Biochemist: The target is a DUF1894 domain-containing protein from a Candidatus Woesearchaeota archaeon: MIVRRCSTKGAFEAIPEKNINLNLYKIKLKYETIADLPILVLIKYNNYEITCYKNGKLIIRKCEIKEEAEKIANKIYEDAK

The starting nanobody, numbered sequentially along its chain, is: QVQLVETGGGLVQAGGSLRLSCVASGGTSRINGMGWFRQAPGKERDFVAGINFSGNSPYYQDSVKGRFTISRDNAKNTVYLQMNSLKPEDTAVYYCKANVRLSPNSFIIVNVWGRGTLVTVSS

The two are predicted to dock like this:
Amino acid sequence: MIVRRCSTKGAFEAIPEKNINLNLYKIKLKYETIADLPILVLIKYNNYEITCYKNGKLIIRKCEIKEEAEKIANKIYEDAK
Amino acid sequence: QVQLVETGGGLVQAGGSLRLSCVASGGTSRINGMGWFRQAPGKERDFVAGINFSGNSPYYQDSVKGRFTISRDNAKNTVYLQMNSLKPEDTAVYYCKANVRLSPNSFIIVNVWGRGTLVTVSS
Repeated sequence: MIVRRCSTKGAFEAIPEKNINLNLYKIKLKYETIADLPILVLIKYNNYEITCYKNGKLIIRKCEIKEEAEKIANKIYEDAK
Repeated sequence: QVQLVETGGGLVQAGGSLRLSCVASGGTSRINGMGWFRQAPGKERDFVAGINFSGNSPYYQDSVKGRFTISRDNAKNTVYLQMNSLKPEDTAVYYCKANVRLSPNSFIIVNVWGRGTLVTVSS
């Protein structure tokens, strides 16, 4: 996984190193879900807002610390297994 | 307004079984999925099991796989959690949760919680 700051302030992008099929059905059952669309879910975890795409890309908003964004990404990828 | 009521909690000895029920009422056609969470004293609320209504696909936290079974009765708008081989570590307040669409075709989800039911597993 590669985590990098987005051009949008307070956001990080997590990109899996290989194409994956992220299990959005698992994610939306485990987390507070704000929106549920065919190719993405928007969830809330603590004060973060995370867009989870079916291809494994994550957008982690309201996060200013890269190491915290990495922890969040790892947690979501593990919870989706 | 979707409302959830849990029943079936109680005191049970380790190795025993309990069946929790969560009855949904009000706007139940807008429910997208349901699940169970638990909270032990001093700990965060943790996912236990959930079921997606589009395919009735169940999902379980690793610590309960093989011991707990989530099931759904569509006719009664009820989700069950069968808990077998209970351990003292399973002691918690168990909460039912529903993912509810704001309107029939909305992508926006409202999260609805029950009041909880206490499960105590004695050693």

Structural biologist: Every structure and outcome here is computed, not measured in an assay.

Biochemist: In the first trial, does G50L compromise recognition of the target?

Structural biologist: Yes, predicted recognition is severely compromised. G50, in the binder's CDR2, just grazes the target's helical L29, and with leucine no reliable complex emerges. Glycine has no side chain, so it may leave room that leucine takes away.

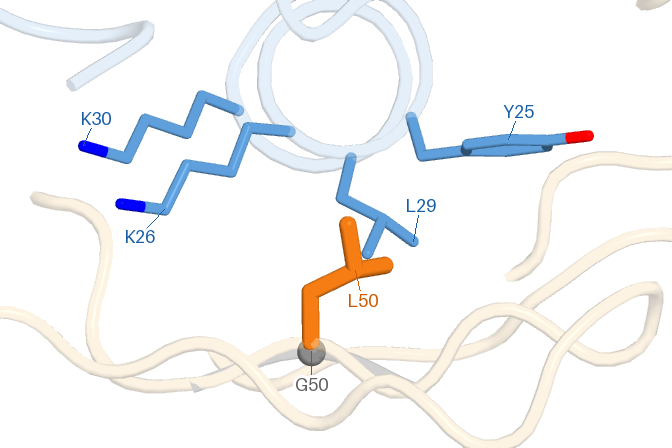
G50L laid onto the starting pose near target Y25, K26, L29 and K30, with the old residue gray, the new one orange and the target's residues blue. In every panel, a dashed line is a polar contact in that particular model; only those that persist from model to model count as bonds in the text.

Biochemist: Is it true that G33H would leave binding unaffected?

Structural biologist: No, predicted binding drops sharply. This CDR1 glycine also lies at the edge of target L29, and the histidine variant finds no convincing placement. I suspect crowding again.

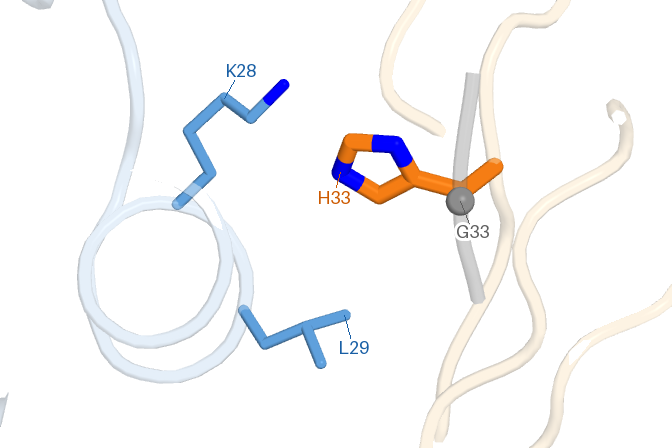
G33H with target K28 and L29.

Biochemist: Would F107L likely compromise the binder's hold?

Structural biologist: Yes, the modelled hold weakens. F107, in CDR3, makes a backbone-to-backbone hydrogen bond with target D36 and rests against D36 and L37. Leucine keeps the bond and the L37 contact but no longer packs against D36, which may matter in this starting design.

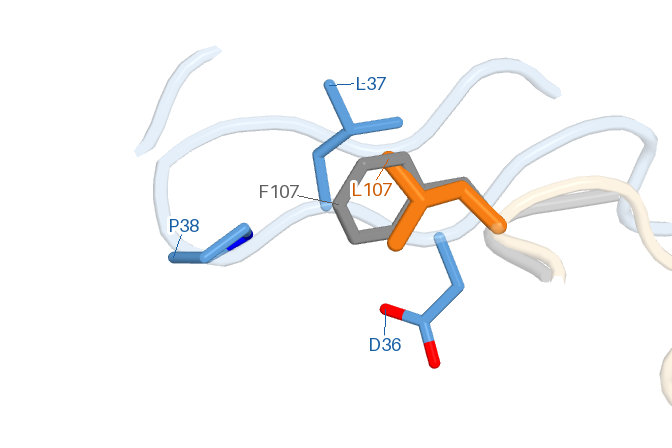
F107L with target D36, L37 and P38.

Biochemist: What would you expect S54T to do to binding strength?

Structural biologist: Probably nothing; the prediction is about the same. Serine and threonine at this CDR2 position both only brush target Y25, so the extra methyl group seems to find little to do. The starting design remains the incumbent, our best so far.

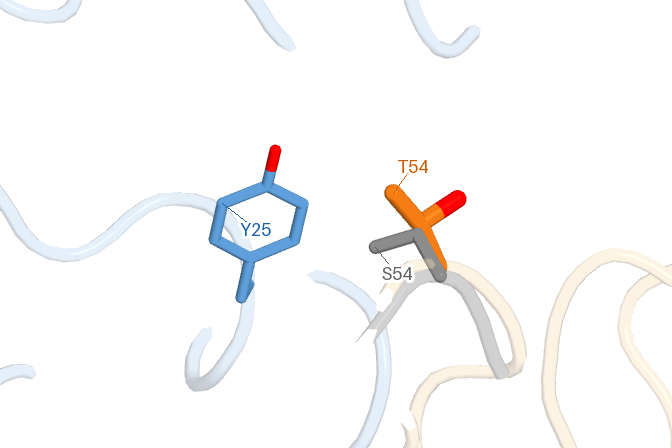
S54T with target Y25.

Biochemist: If we swap in G33Y/F107D, does the binder hold on any differently?

Structural biologist: Yes, it is predicted to lose its hold badly, with no dependable pose. Tyrosine puts another ring near target L29, while aspartate brings a negative charge toward target D36. Either could be responsible.

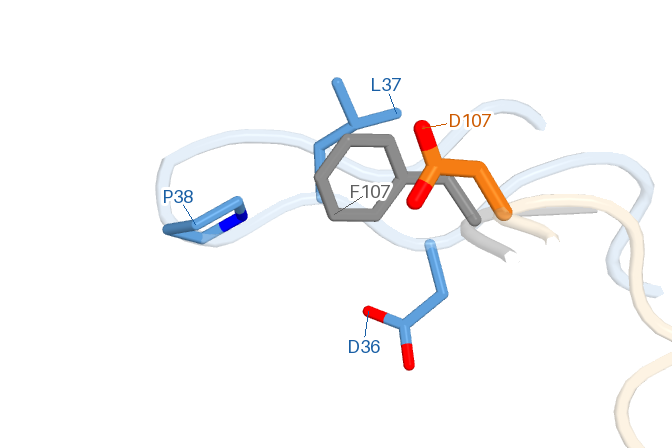
F107D with target D36, L37 and P38.

Biochemist: Is M34V/G55P likely to hurt the interaction?

Structural biologist: No, it should help greatly, according to the prediction. In CDR1, valine only skims target L29, as methionine does. In CDR2, G55 has no consistent contact, whereas proline lies against target Y25. The binder's N52 also gains a hydrogen bond to the backbone of Y25, and its Y59 now contacts and hydrogen-bonds to target N23. Proline suits an aromatic neighbor and may stiffen the loop, but the substitutions come together, so neither gets sole credit. Both enter the new incumbent.

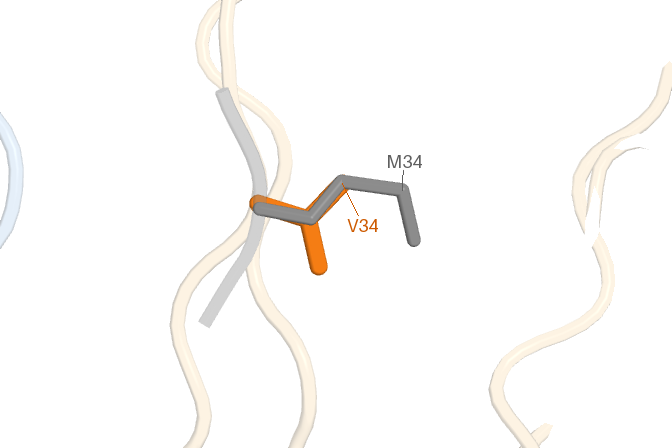
M34V, with no target residue close enough to be drawn.

Biochemist: Does R101P compromise recognition?

Structural biologist: Yes, predicted recognition suffers. R101 in CDR3 forms a salt bridge with target D36, and proline makes no lasting contact. Losing the charge pair is a plausible cause, though proline could also distort the loop.

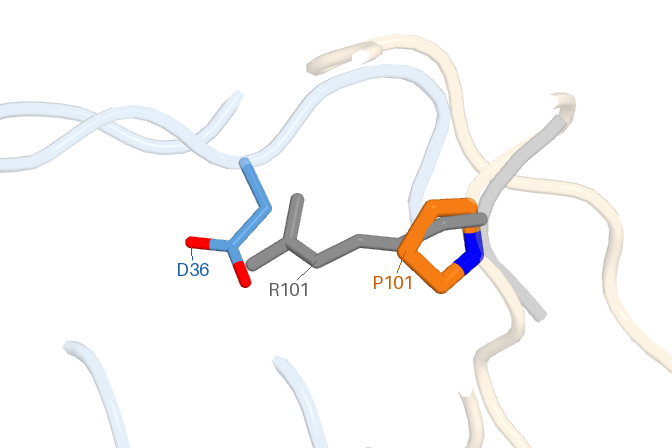
R101P with target D36.

Biochemist: Would N99L leave binding unaffected?

Structural biologist: No, predicted binding rises. N99 in CDR3 hydrogen-bonds to the backbone of target K28. Leucine gives that up and nestles against K28 and L29. Lysine has a long hydrocarbon stem, so together those two offer a greasy surface that apparently suits leucine better. N99L joins M34V/G55P in the incumbent.

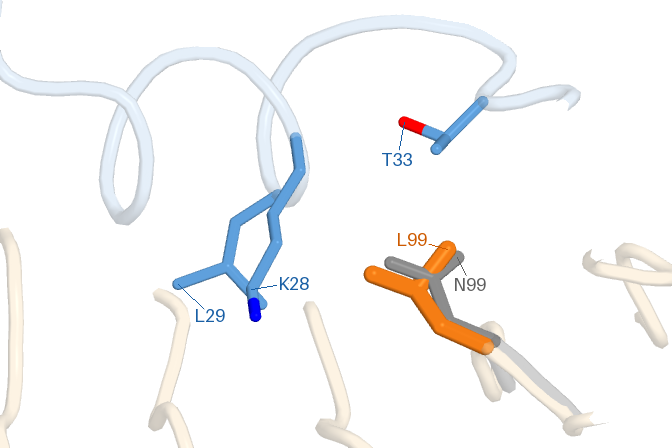
N99L with target K28, L29 and T33.

Biochemist: Would F107N/I108L likely loosen the hold?

Structural biologist: Unlikely; the modelled hold stays about the same. Asparagine keeps the backbone bond to target D36 and the L37 contact, while either residue at binder position 108 hardly reaches target I34 and A35. N107 loses the same D36 packing as L107, so contacts alone don't explain their different outcomes; the rest of the binder differs too. The incumbent stays.

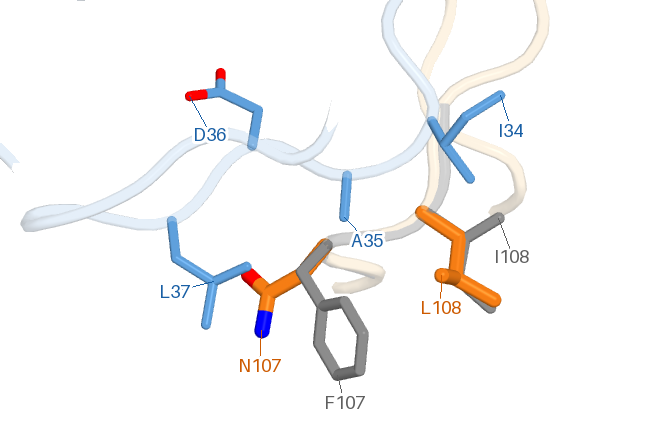
F107N/I108L with target I34, A35, D36 and L37.

Biochemist: What do you expect G50F/F107W to do to binding strength?

Structural biologist: Probably weaken it greatly, and the predicted pose changes. The binder's position 50 leaves target L29 for L37 and L40. Position 107 loses its backbone bond to target D36 and meets I34, K44, N47, Y48, E49 and K62 instead. As with G50L, bulk at 50 may obstruct the original fit, though tryptophan's share is unknown.

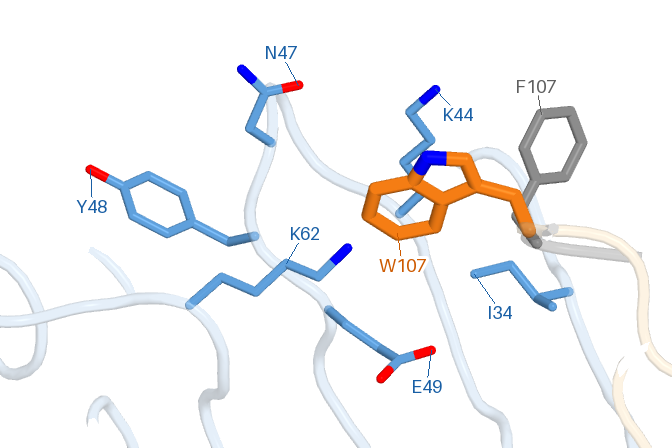
F107W with target I34, K44, N47, Y48, E49 and K62, the incumbent laid onto the variant's pose.

Biochemist: With R101N/N111R swapped in, does the binder hold on differently?

Structural biologist: Yes, the predicted hold is far weaker, and no trustworthy complex forms. R101N removes the charge that pairs with target D36. N111, also in CDR3, touches target E32 and hydrogen-bonds to the backbone of T33. Arginine might seem suited to E32, but may be too long for that backbone bond. The two effects can't be separated.

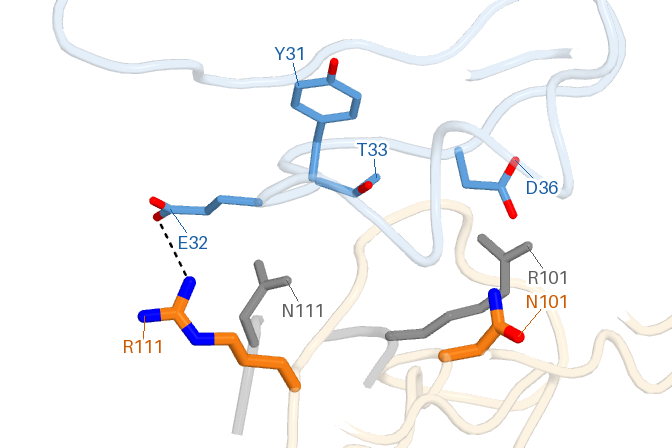
R101N/N111R with target Y31, E32, T33 and D36.

Biochemist: Is N32T/F107N likely to hurt the interaction?

Structural biologist: No, the predicted interaction is about the same. In CDR1, threonine loses the hydrogen bond from N32 to target D36, while N107 again keeps its backbone bond and its contact with target L37. The N32 bond looks dispensable here. Neither substitution is kept.

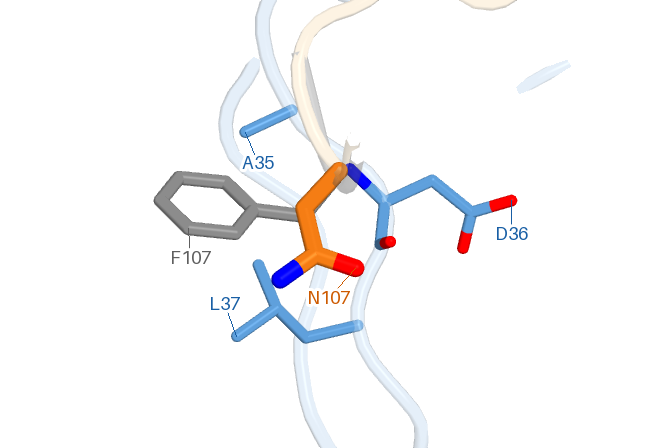
F107N with target A35, D36 and L37.

Biochemist: Does N32Y/I108L compromise recognition?

Structural biologist: No, predicted recognition is essentially unaffected. Tyrosine still hydrogen-bonds to target D36 and adds packing against K28 and D36, while the binder's L108 stays peripheral. However, the binder's L99 loses touch with target L29, and R101 loses its salt bridge. Gains and losses may cancel, so that bridge is not required in every setting. The incumbent stands.

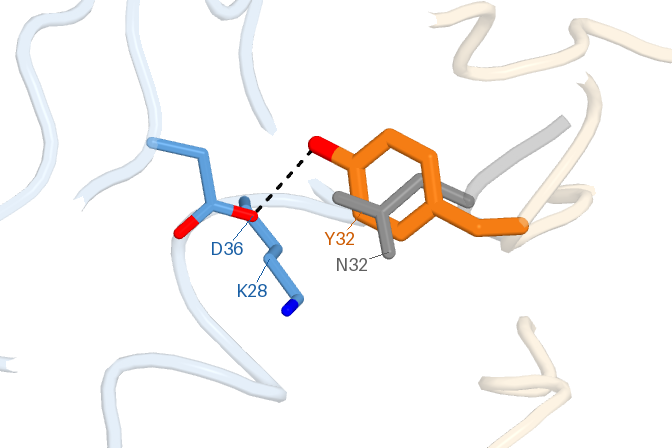
N32Y with target K28 and D36.

Biochemist: Is it true that I109A/N111S would leave binding unaffected?

Structural biologist: No, predicted binding falls steeply, leaving no credible pose. I109 in CDR3 lies along target T33 through D36, pairing its backbone with that of I34 in a strand. Alanine could still make that bond but offers much less nonpolar surface, and serine may not reach the target's T33 backbone as N111 does. Either loss could contribute.

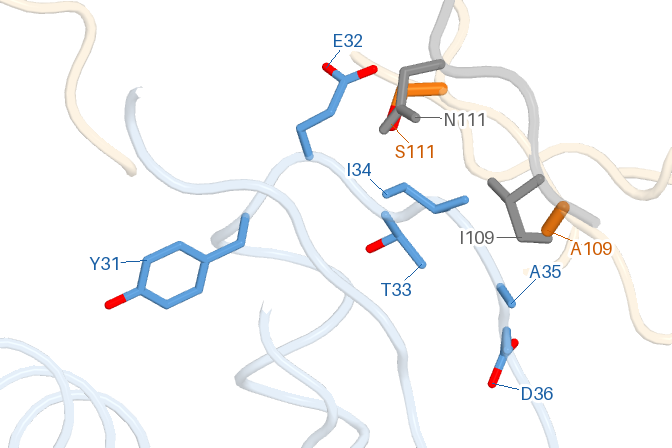
I109A/N111S with target Y31, E32, T33, I34, A35 and D36.

Biochemist: Would N105G likely compromise the hold?

Structural biologist: Unlikely; the computed hold is about the same. Neither residue at this CDR3 position makes a persistent contact with the target, and the substitution isn't carried forward.

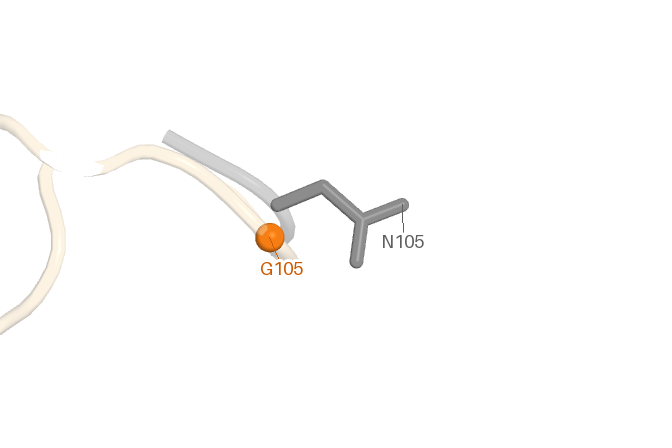
N105G, with no target residue close enough to be drawn.

Biochemist: What would you expect I51K/P55L to do to binding strength?

Structural biologist: Probably weaken it greatly, by the prediction. Lysine, like I51, only grazes target L29, and leucine still meets target Y25 as proline does. The binder's N32 loses its bond to target D36, but N32T/F107N tolerates that, so the contacts explain little. A charge at a normally buried position, or the loss of proline's rigidity, might unsettle CDR2.

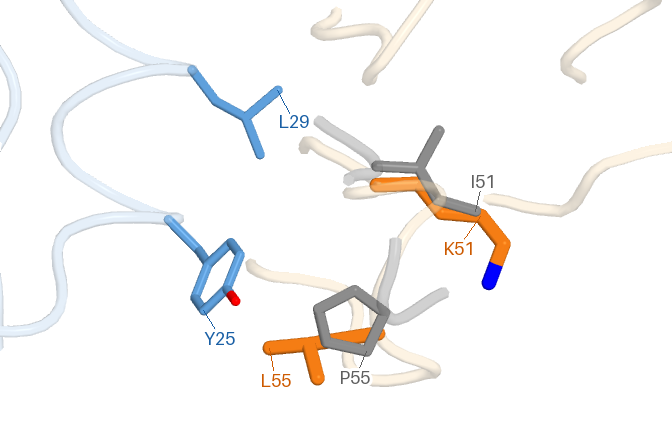
I51K/P55L with target Y25 and L29.

Biochemist: Which design comes out best overall?

Structural biologist: The one carrying M34V/G55P/N99L, predicted to bind far better than the start and with a confidently modelled interface: QVQLVETGGGLVQAGGSLRLSCVASGGTSRINGVGWFRQAPGKERDFVAGINFSPNSPYYQDSVKGRFTISRDNAKNTVYLQMNSLKPEDTAVYYCKALVRLSPNSFIIVNVWGRGTLVTVSS

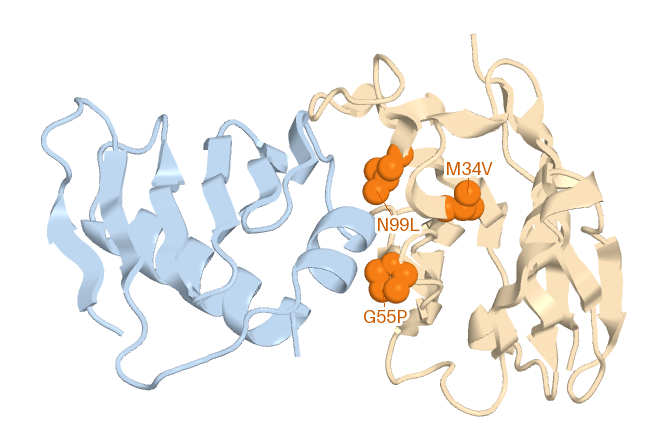
The whole final complex, target pale blue and binder pale orange, with side chains that differ from the start as orange spheres.

Biochemist: So what does this target want from a binder?

Structural biologist: The predictions favor covering two neighboring surfaces. On the target's helix, from Y25 to K30, they favor largely nonpolar packing: the binder's P55, introduced with V34, against Y25, and leucine at 99 against K28 and L29. The binder's aromatic F37, F47 and Y59 complete that face, with hydrogen bonds from N52 to target K28 and K97 to the backbone of target Y31, though these five go untested.

Along the target's strand, from I34 to L37, they favor backbone pairing through binder positions 107 and 109. Keep a substantial hydrophobic side chain at 109, asparagine at 111 for the target's T33 backbone, and arginine at 101 facing target D36. Phenylalanine serves at 107, with asparagine tolerated in the improved design, and binder positions 32, 54, 105 and 108 show some latitude.

The predictions argue against bulk at the binder's G33 and G50 beside target L29, leucine at 107 in the starting design, proline at 101, and the combinations I51K/P55L, R101N/N111R and I109A/N111S.